Side-chain preferences of a nanobody modelled against a RelE/ParE family toxin

The target is a type II toxin-antitoxin system RelE/ParE family toxin from Pseudonocardiaceae.

Target sequence: MRQPIWRYYEAPGGGQTAAREIAKELGGDVRLVAKLAGLQDRITSGETLPRDCTPLGDGLVEARLSVQRNEWRLFYAVREDGLVLLALCFAAKKSQTIPRMIKQARKRLAEWDRRV

Starting nanobody, numbered sequentially along the chain: QVQLQESGGGLVAAGGSLRLSCAASGNTNNIVIMGWYRQAPGKERELVASIFLLGAANYADSVKGRFTISRDNAKNTVYLAMASLKPEDTAVYYCAALDLAKLSLENVLKGFFNYWGQGTQVTVSS

The two are predicted to dock like this:
């Protein structure tokens, strides 16, 4: 059975948006890299843990990542009939509020969906 | 796909300097870490230096103070400035990159990198 692949939202005009956010947060922290790898693997395989993800409606999903006392959120959508996991935004909870992240993710997803 | 092309290797006398370059091309939008590994004959491949997109760098103890990794994000290129070279630095040097789309626990356990160059020879003579 073919597993979905991760793709990362990029604004029109070629800028990296979600990938740059992730790279900023990774910042040389190998523990965070390992945690993100594990979370992505569980999402890809459909074997998410109880606290990994919360569906938010309209295809948007909130994924949670923590290292020690620090928390991040990855907002993603399932697209292309289940074959694509589209990362829409990633931020530390200390840096942005959850409602603001959701608003950004929904805006990006709407832009993605309008392309074709 | 991402392609990595090393350059700058060669023969140099002990105490000398070299600067390696690695240019990344193709779909590079998700590359978040780049680095250099080396492999001497009969030895296992070892990490020399790595650099995150925003500039945090890591070095093997054997090269600290002699080697410097840097990154030009506009050119998708990383550099390894090698100074005070010793004969034991003789090896094939490989550029490597981590792509977020290929990030998996297995790759992290194997050393993070899922793209590799073909290598460039550095030979340090006595």

All structures and binding effects described here are computed predictions, not experimental measurements.

The first step introduces Leu54Tyr/Ser104Arg into the binder. Leu54, in CDR2, rests against target Lys24, while Ser104, in CDR3, only grazes target Ala37 and Asp41. The pair is predicted to improve binding and becomes the template, the design on which further mutations are made. Tyr54 spreads over target Arg20, Ala23 and Lys24, and Arg104 forms a salt bridge with target Asp41. Both the broader packing and the charge pairing plausibly help, although their shares cannot be separated.

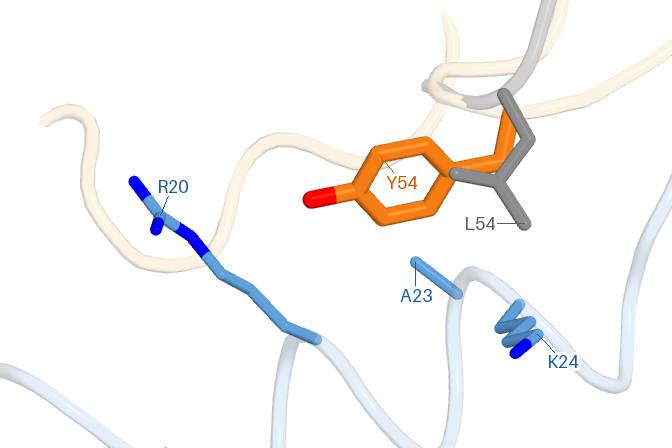
Leu54Tyr, with the old side chain in gray, the new one in orange, and target Arg20, Ala23 and Lys24 in blue. In every panel, a dashed line is a polar contact in that particular model; the description keeps to bonds found in a majority of the models.

The second step is Phe52Trp/Leu109Asn. Phe52, in CDR2, lies against target Leu26, Gly27, Gly28 and Val33, whereas Leu109, in CDR3, has no lasting contact. The variant outperforms the template in silico and replaces it. Trp52 touches the same four residues, Asn109 also stays clear of the target, and a few contacts elsewhere shift. The contacts do not explain the gain, though the larger indole may better cover a surface left open by two glycines.

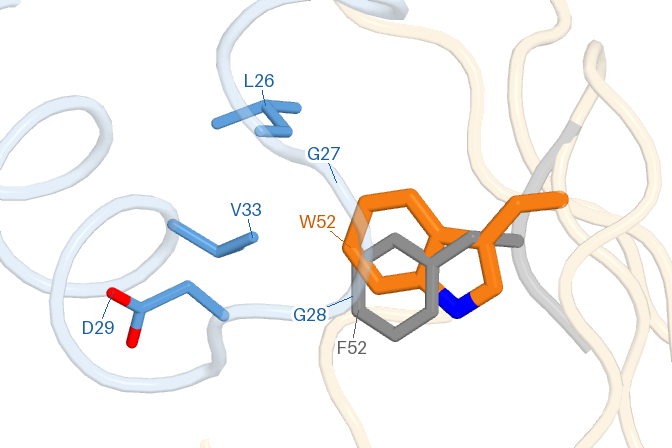
Phe52Trp beside target Leu26, Gly27, Gly28, Asp29 and Val33.

Leu53Ser/Leu105Phe follows. Leu53, in CDR2, packs against target Arg20 and Ala23; Leu105, in CDR3, meets target Ala37 and Gly38 and hydrogen-bonds through its backbone to Asp41. Predicted binding is greatly reduced, and the template is kept. Ser53 hardly reaches its former partners, and Phe105 retains the backbone bond but trades target Gly38 for Ala34. Lost nonpolar surface at position 53 is a likely cost, and the ring at 105 may also fit less well.

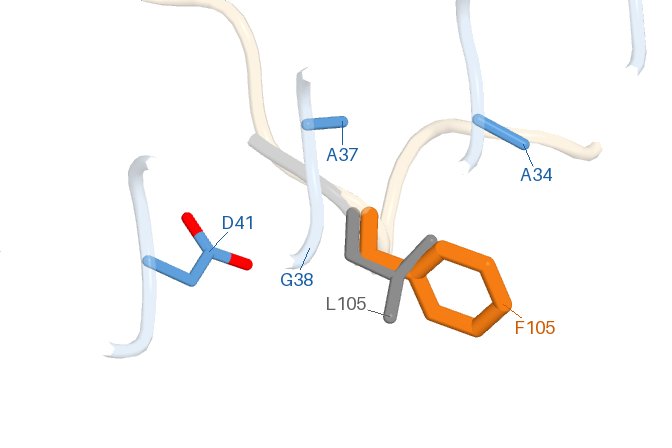
Leu105Phe with target Ala34, Ala37, Gly38 and Asp41.

In the fourth step, Ala101Leu/Phe112Ile alters two CDR3 residues. Ala101 sits against target Tyr8, and Phe112 covers target Val33, Ala34 and Ala37. The mutations are predicted to diminish binding sharply and are dropped. The model cannot place this variant reliably, so new contacts cannot be read. Leucine may crowd the target tyrosine, or isoleucine may fall short of the helix that the phenyl ring reaches.

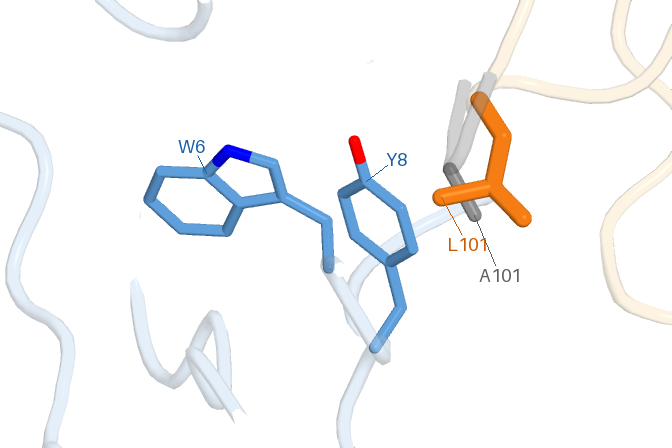
Ala101Leu near target Trp6 and Tyr8.

The next step combines Leu100Ile/Phe112Tyr. Leu100, in CDR3, nestles among target Tyr8, Ala19 and Ile22, with a backbone hydrogen bond to Gln40, while Phe112 lies on the helix around target Ala34. This variant is predicted to bind much more weakly and is not retained. Ile100 loses target Ala19 and the Gln40 bond, Tyr112 has no persistent contact, and binder Leu103 loses target Leu36. Although both mutations are conservative, a shifted branch point or an added hydroxyl could be enough to disturb closely fitted nonpolar surfaces.

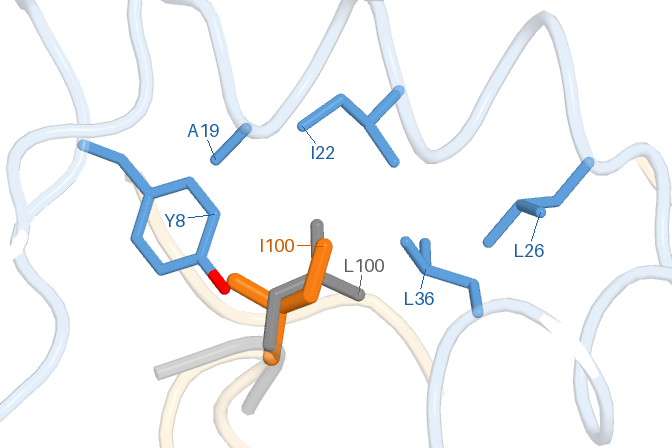
Leu100Ile among target Tyr8, Ala19, Ile22, Leu26 and Leu36.

Step six, Leu100Asp/Leu105Gly, replaces the binder leucine that meets target Tyr8, Ala19 and Ile22 and the one lying over target Ala37 and Gly38. It is predicted to impair binding severely, so the template stands. No dependable arrangement of the complex emerges. Aspartate would bring a charge into hydrophobic surroundings, and glycine removes a side chain while loosening the backbone; either could account for the loss.

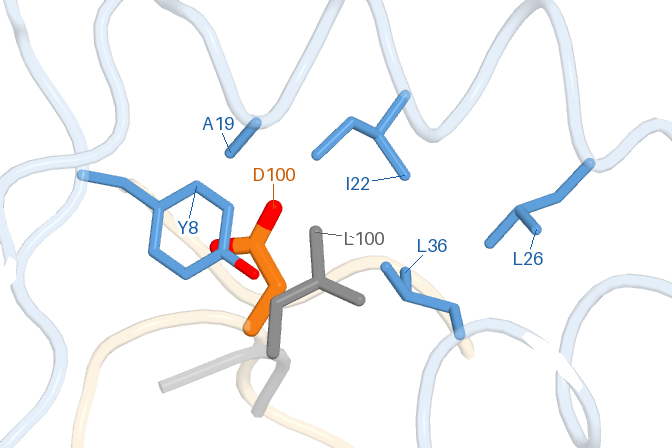
Leu100Asp, with the variant laid onto the template's pose, among target Tyr8, Ala19, Ile22, Leu26 and Leu36.

Tyr54Met/Leu98Trp comes next. Tyr54 spans target Arg20, Ala23 and Lys24, and Leu98, in CDR3, only brushes target Val33. The variant underperforms by a wide margin in silico and is set aside. Met54 reaches Lys24 alone, as the original leucine did, suggesting that a flat ring suits this helix face better. Trp98 does pack against Val33, but binder Leu100, Leu105 and Phe112 each lose a contact, perhaps because its bulk displaces the loop.

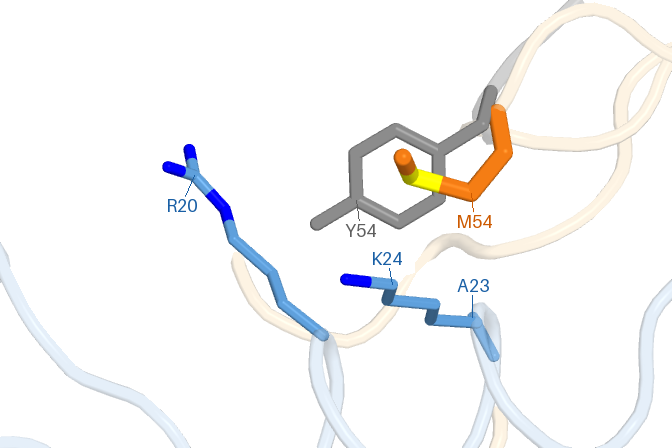
Tyr54Met alongside target Arg20, Ala23 and Lys24.

The eighth step tests Ala101Asp/Leu103Tyr, both in CDR3. In the template, Ala101 touches target Tyr8 and Leu103 contacts target Leu36 and Ala37. Predicted binding falls steeply, and neither mutation is kept. The binder's position on the target becomes uncertain. A carboxylate against an aromatic ring may be costly, as may a larger, more polar side chain on the leucine's hydrophobic patch.

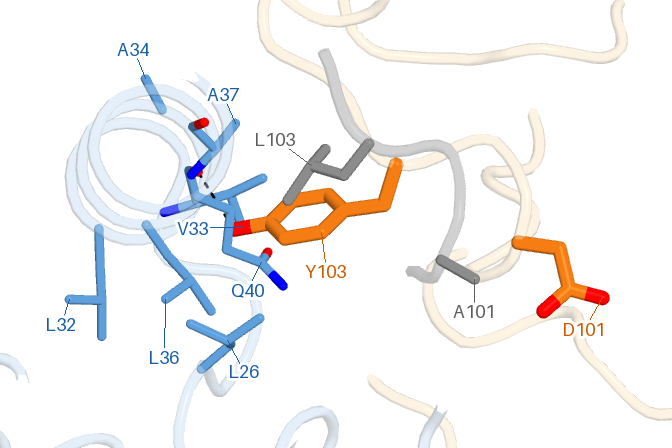
Leu103Tyr and Ala101Asp, with target residues including Val33, Ala34, Leu36, Ala37 and Gln40.

With Val32Phe/Leu98Val, one side chain grows and another shrinks. Val32, in CDR1, contacts target Ala19 and Ala23, and Leu98 lies just within reach of target Val33. The pair is predicted to diminish binding greatly and is discarded. Phe32 keeps Ala23 but exchanges Ala19 for Leu26, while Val98 no longer holds any contact. These changes seem small for such a loss; the ring may be too bulky, or Leu98 may help support the binder's own loop.

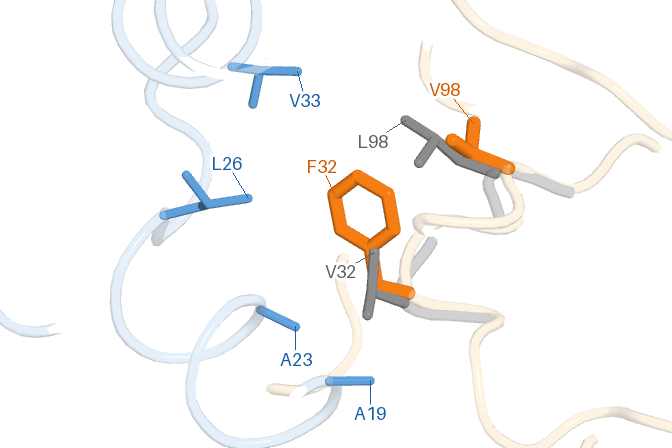
Val32Phe and Leu98Val with target Ala19, Ala23, Leu26 and Val33.

The tenth step is Asn29His/Leu100Met. Asn29, in CDR1, touches and hydrogen-bonds to target Glu10, and Leu100 occupies its site beside target Tyr8, Ala19 and Ile22. Much weaker binding is predicted, leaving the template unchanged. His29 still touches Glu10 but without the hydrogen bond. Met100 swaps target Ile22 for Leu26, its backbone bond moves from Gln40 to Tyr8, and binder Leu53 and Tyr54 both lose target Ala23. The missing polar contact and the altered seating are both plausible causes.

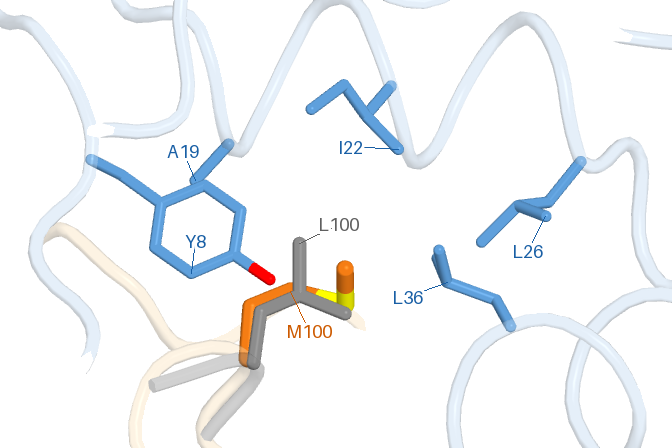
Leu100Met among target Tyr8, Ala19, Ile22, Leu26 and Leu36.

Tyr54Leu/Arg104Ser then restores two starting residues, replacing the ring over target Arg20, Ala23 and Lys24 and the salt-bridge partner of target Asp41. The reversion is predicted to impair binding strongly and is not adopted. The model no longer settles on a reliable complex. This supports the value of Tyr54 and Arg104 as a pair, without showing which matters more.

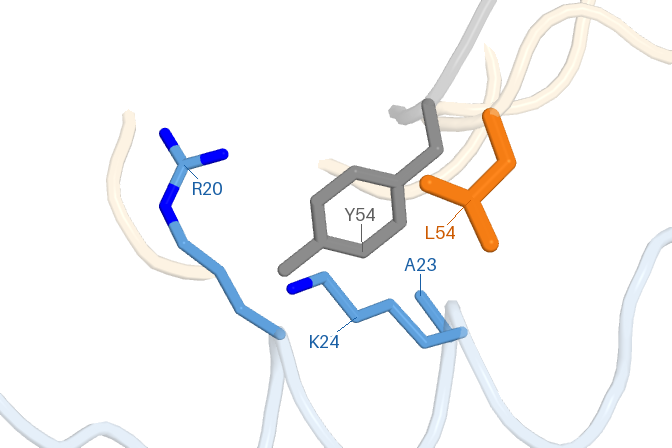
Tyr54Leu beside target Arg20, Ala23 and Lys24.

Step twelve, Ala56Val/Ala57Thr, changes two CDR2 alanines, neither in regular contact with the target. The variant is predicted to bind more tightly and becomes the template. Val56 now packs against target Gly28, while Thr57 remains out of contact. Valine probably extends the coverage of the glycine-containing loop next to binder Trp52, though threonine could contribute indirectly.

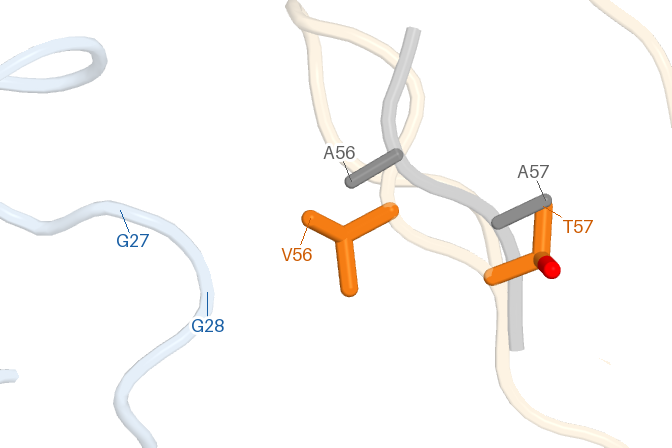
Ala56Val and Ala57Thr near target Gly27 and Gly28.

On this template, Leu98Ser/Arg104Tyr replaces the leucine that skims target Val33 and the arginine paired with target Asp41. Predicted binding is heavily reduced, and the mutations are abandoned. No trustworthy binding mode is found. Tyrosine cannot form the salt bridge, which is a likely cost, but all three replacements of binder Leu98 have accompanied large losses, so serine may share the responsibility.

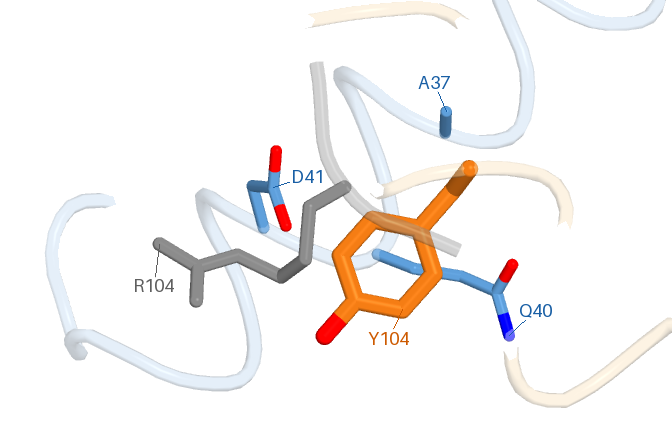
Arg104Tyr with target Ala37, Gln40 and Asp41.

The following step pairs Leu103Tyr/Phe112Leu. Leu103 rests on target Leu36 and Ala37, and Phe112 on target Val33, Ala34 and Ala37. In silico the variant markedly underperforms the template, which is retained. Tyr103 gives up Leu36 and instead touches and hydrogen-bonds to target Gln40, while binder Leu100 loses its backbone bond to that residue. Leu112 makes only glancing contact with Val33. The new hydrogen bond apparently does not compensate for the lost packing along this helix.

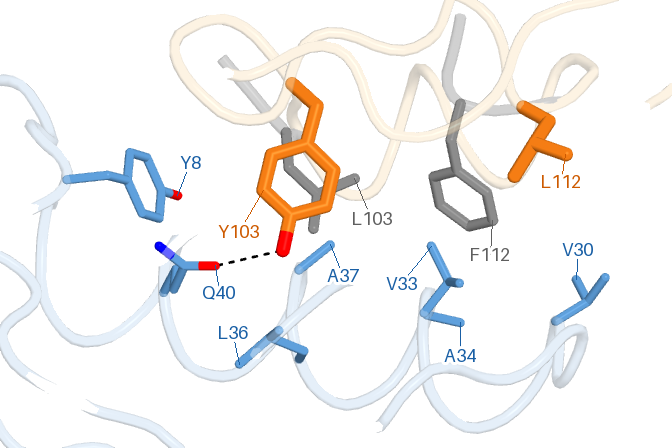
Leu103Tyr and Phe112Leu, with target residues including Val33, Ala34, Leu36, Ala37 and Gln40.

Step fifteen is Ala101Glu/Leu105Gln. Ala101 now contacts both Trp6 and Tyr8 on a target strand, and Leu105 lies over target Ala37 and Gly38 with its backbone bonded to Asp41. The mutations are predicted to diminish binding substantially and are not carried forward. Gln105 preserves the leucine's contacts, although with a more polar side chain. Glu101 loses target Trp6, and binder Asn30 loses target Ala19. Since leucine, aspartate and glutamate at position 101 all accompany large losses, the site may have room only for a small residue.

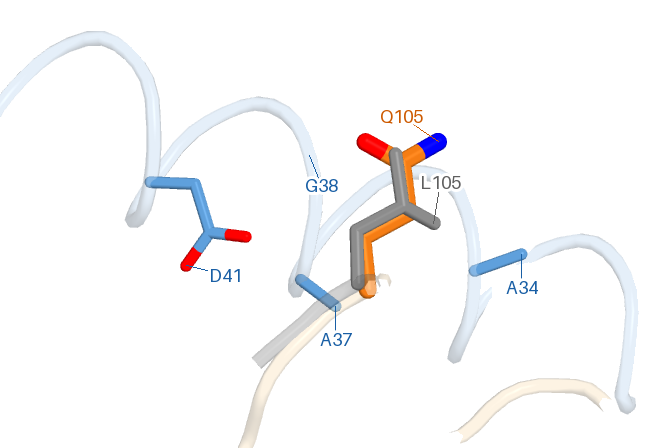
Leu105Gln with target Ala34, Ala37, Gly38 and Asp41.

The best design overall is the template from step twelve, carrying Phe52Trp/Leu54Tyr/Ala56Val/Ala57Thr/Ser104Arg/Leu109Asn. It is predicted to bind far more tightly than the starting nanobody, and its interface is modelled with confidence.

Final sequence: QVQLQESGGGLVAAGGSLRLSCAASGNTNNIVIMGWYRQAPGKERELVASIWLYGVTNYADSVKGRFTISRDNAKNTVYLAMASLKPEDTAVYYCAALDLAKLRLENVNKGFFNYWGQGTQVTVSS

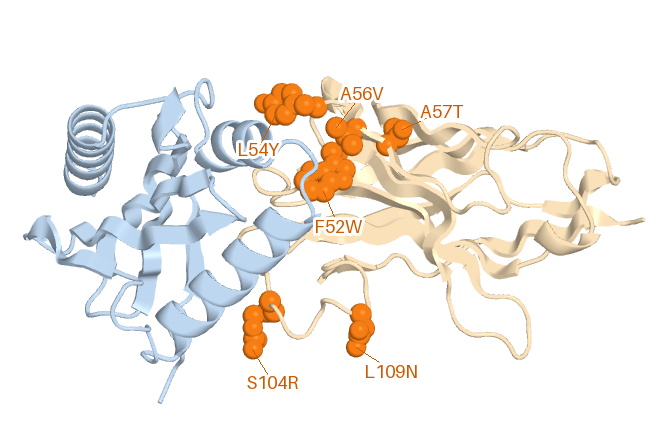
The final complex, with the target in pale blue, the binder in pale orange, and side chains that differ from the start as orange spheres.

Because mutations were always made in pairs, preferences at single positions remain inferences. The predictions favor a closely fitted, nonpolar CDR3: Leu100 among target Tyr8, Ala19 and Ile22, a small Ala101 against target Trp6 and Tyr8, and Leu103, Leu105 and Phe112 along the target helix from Val33 to Gly38, with Leu98 left in place. In CDR2 they favor broad rings, Trp52 by the target's glycine loop and Tyr54 by target Ala23 and Lys24, supported by the aliphatic Leu53 and Val56. In CDR1, a compact Val32 suits target Ala23. The favored polar side chains face the target's acidic residues, with Arg104 pairing with Asp41 and Asn29 hydrogen-bonding to Glu10.

The predictions argue against charge or bulk at binder position 101, against polar residues in place of the packing leucines, and against giving up the ring at 54 or the positive charge at 104. Even conservative replacements of Leu100 or Phe112 appear only in variants with much weaker predicted binding. The modelled gains come from extending contacts around this hydrophobic core while leaving its residues intact.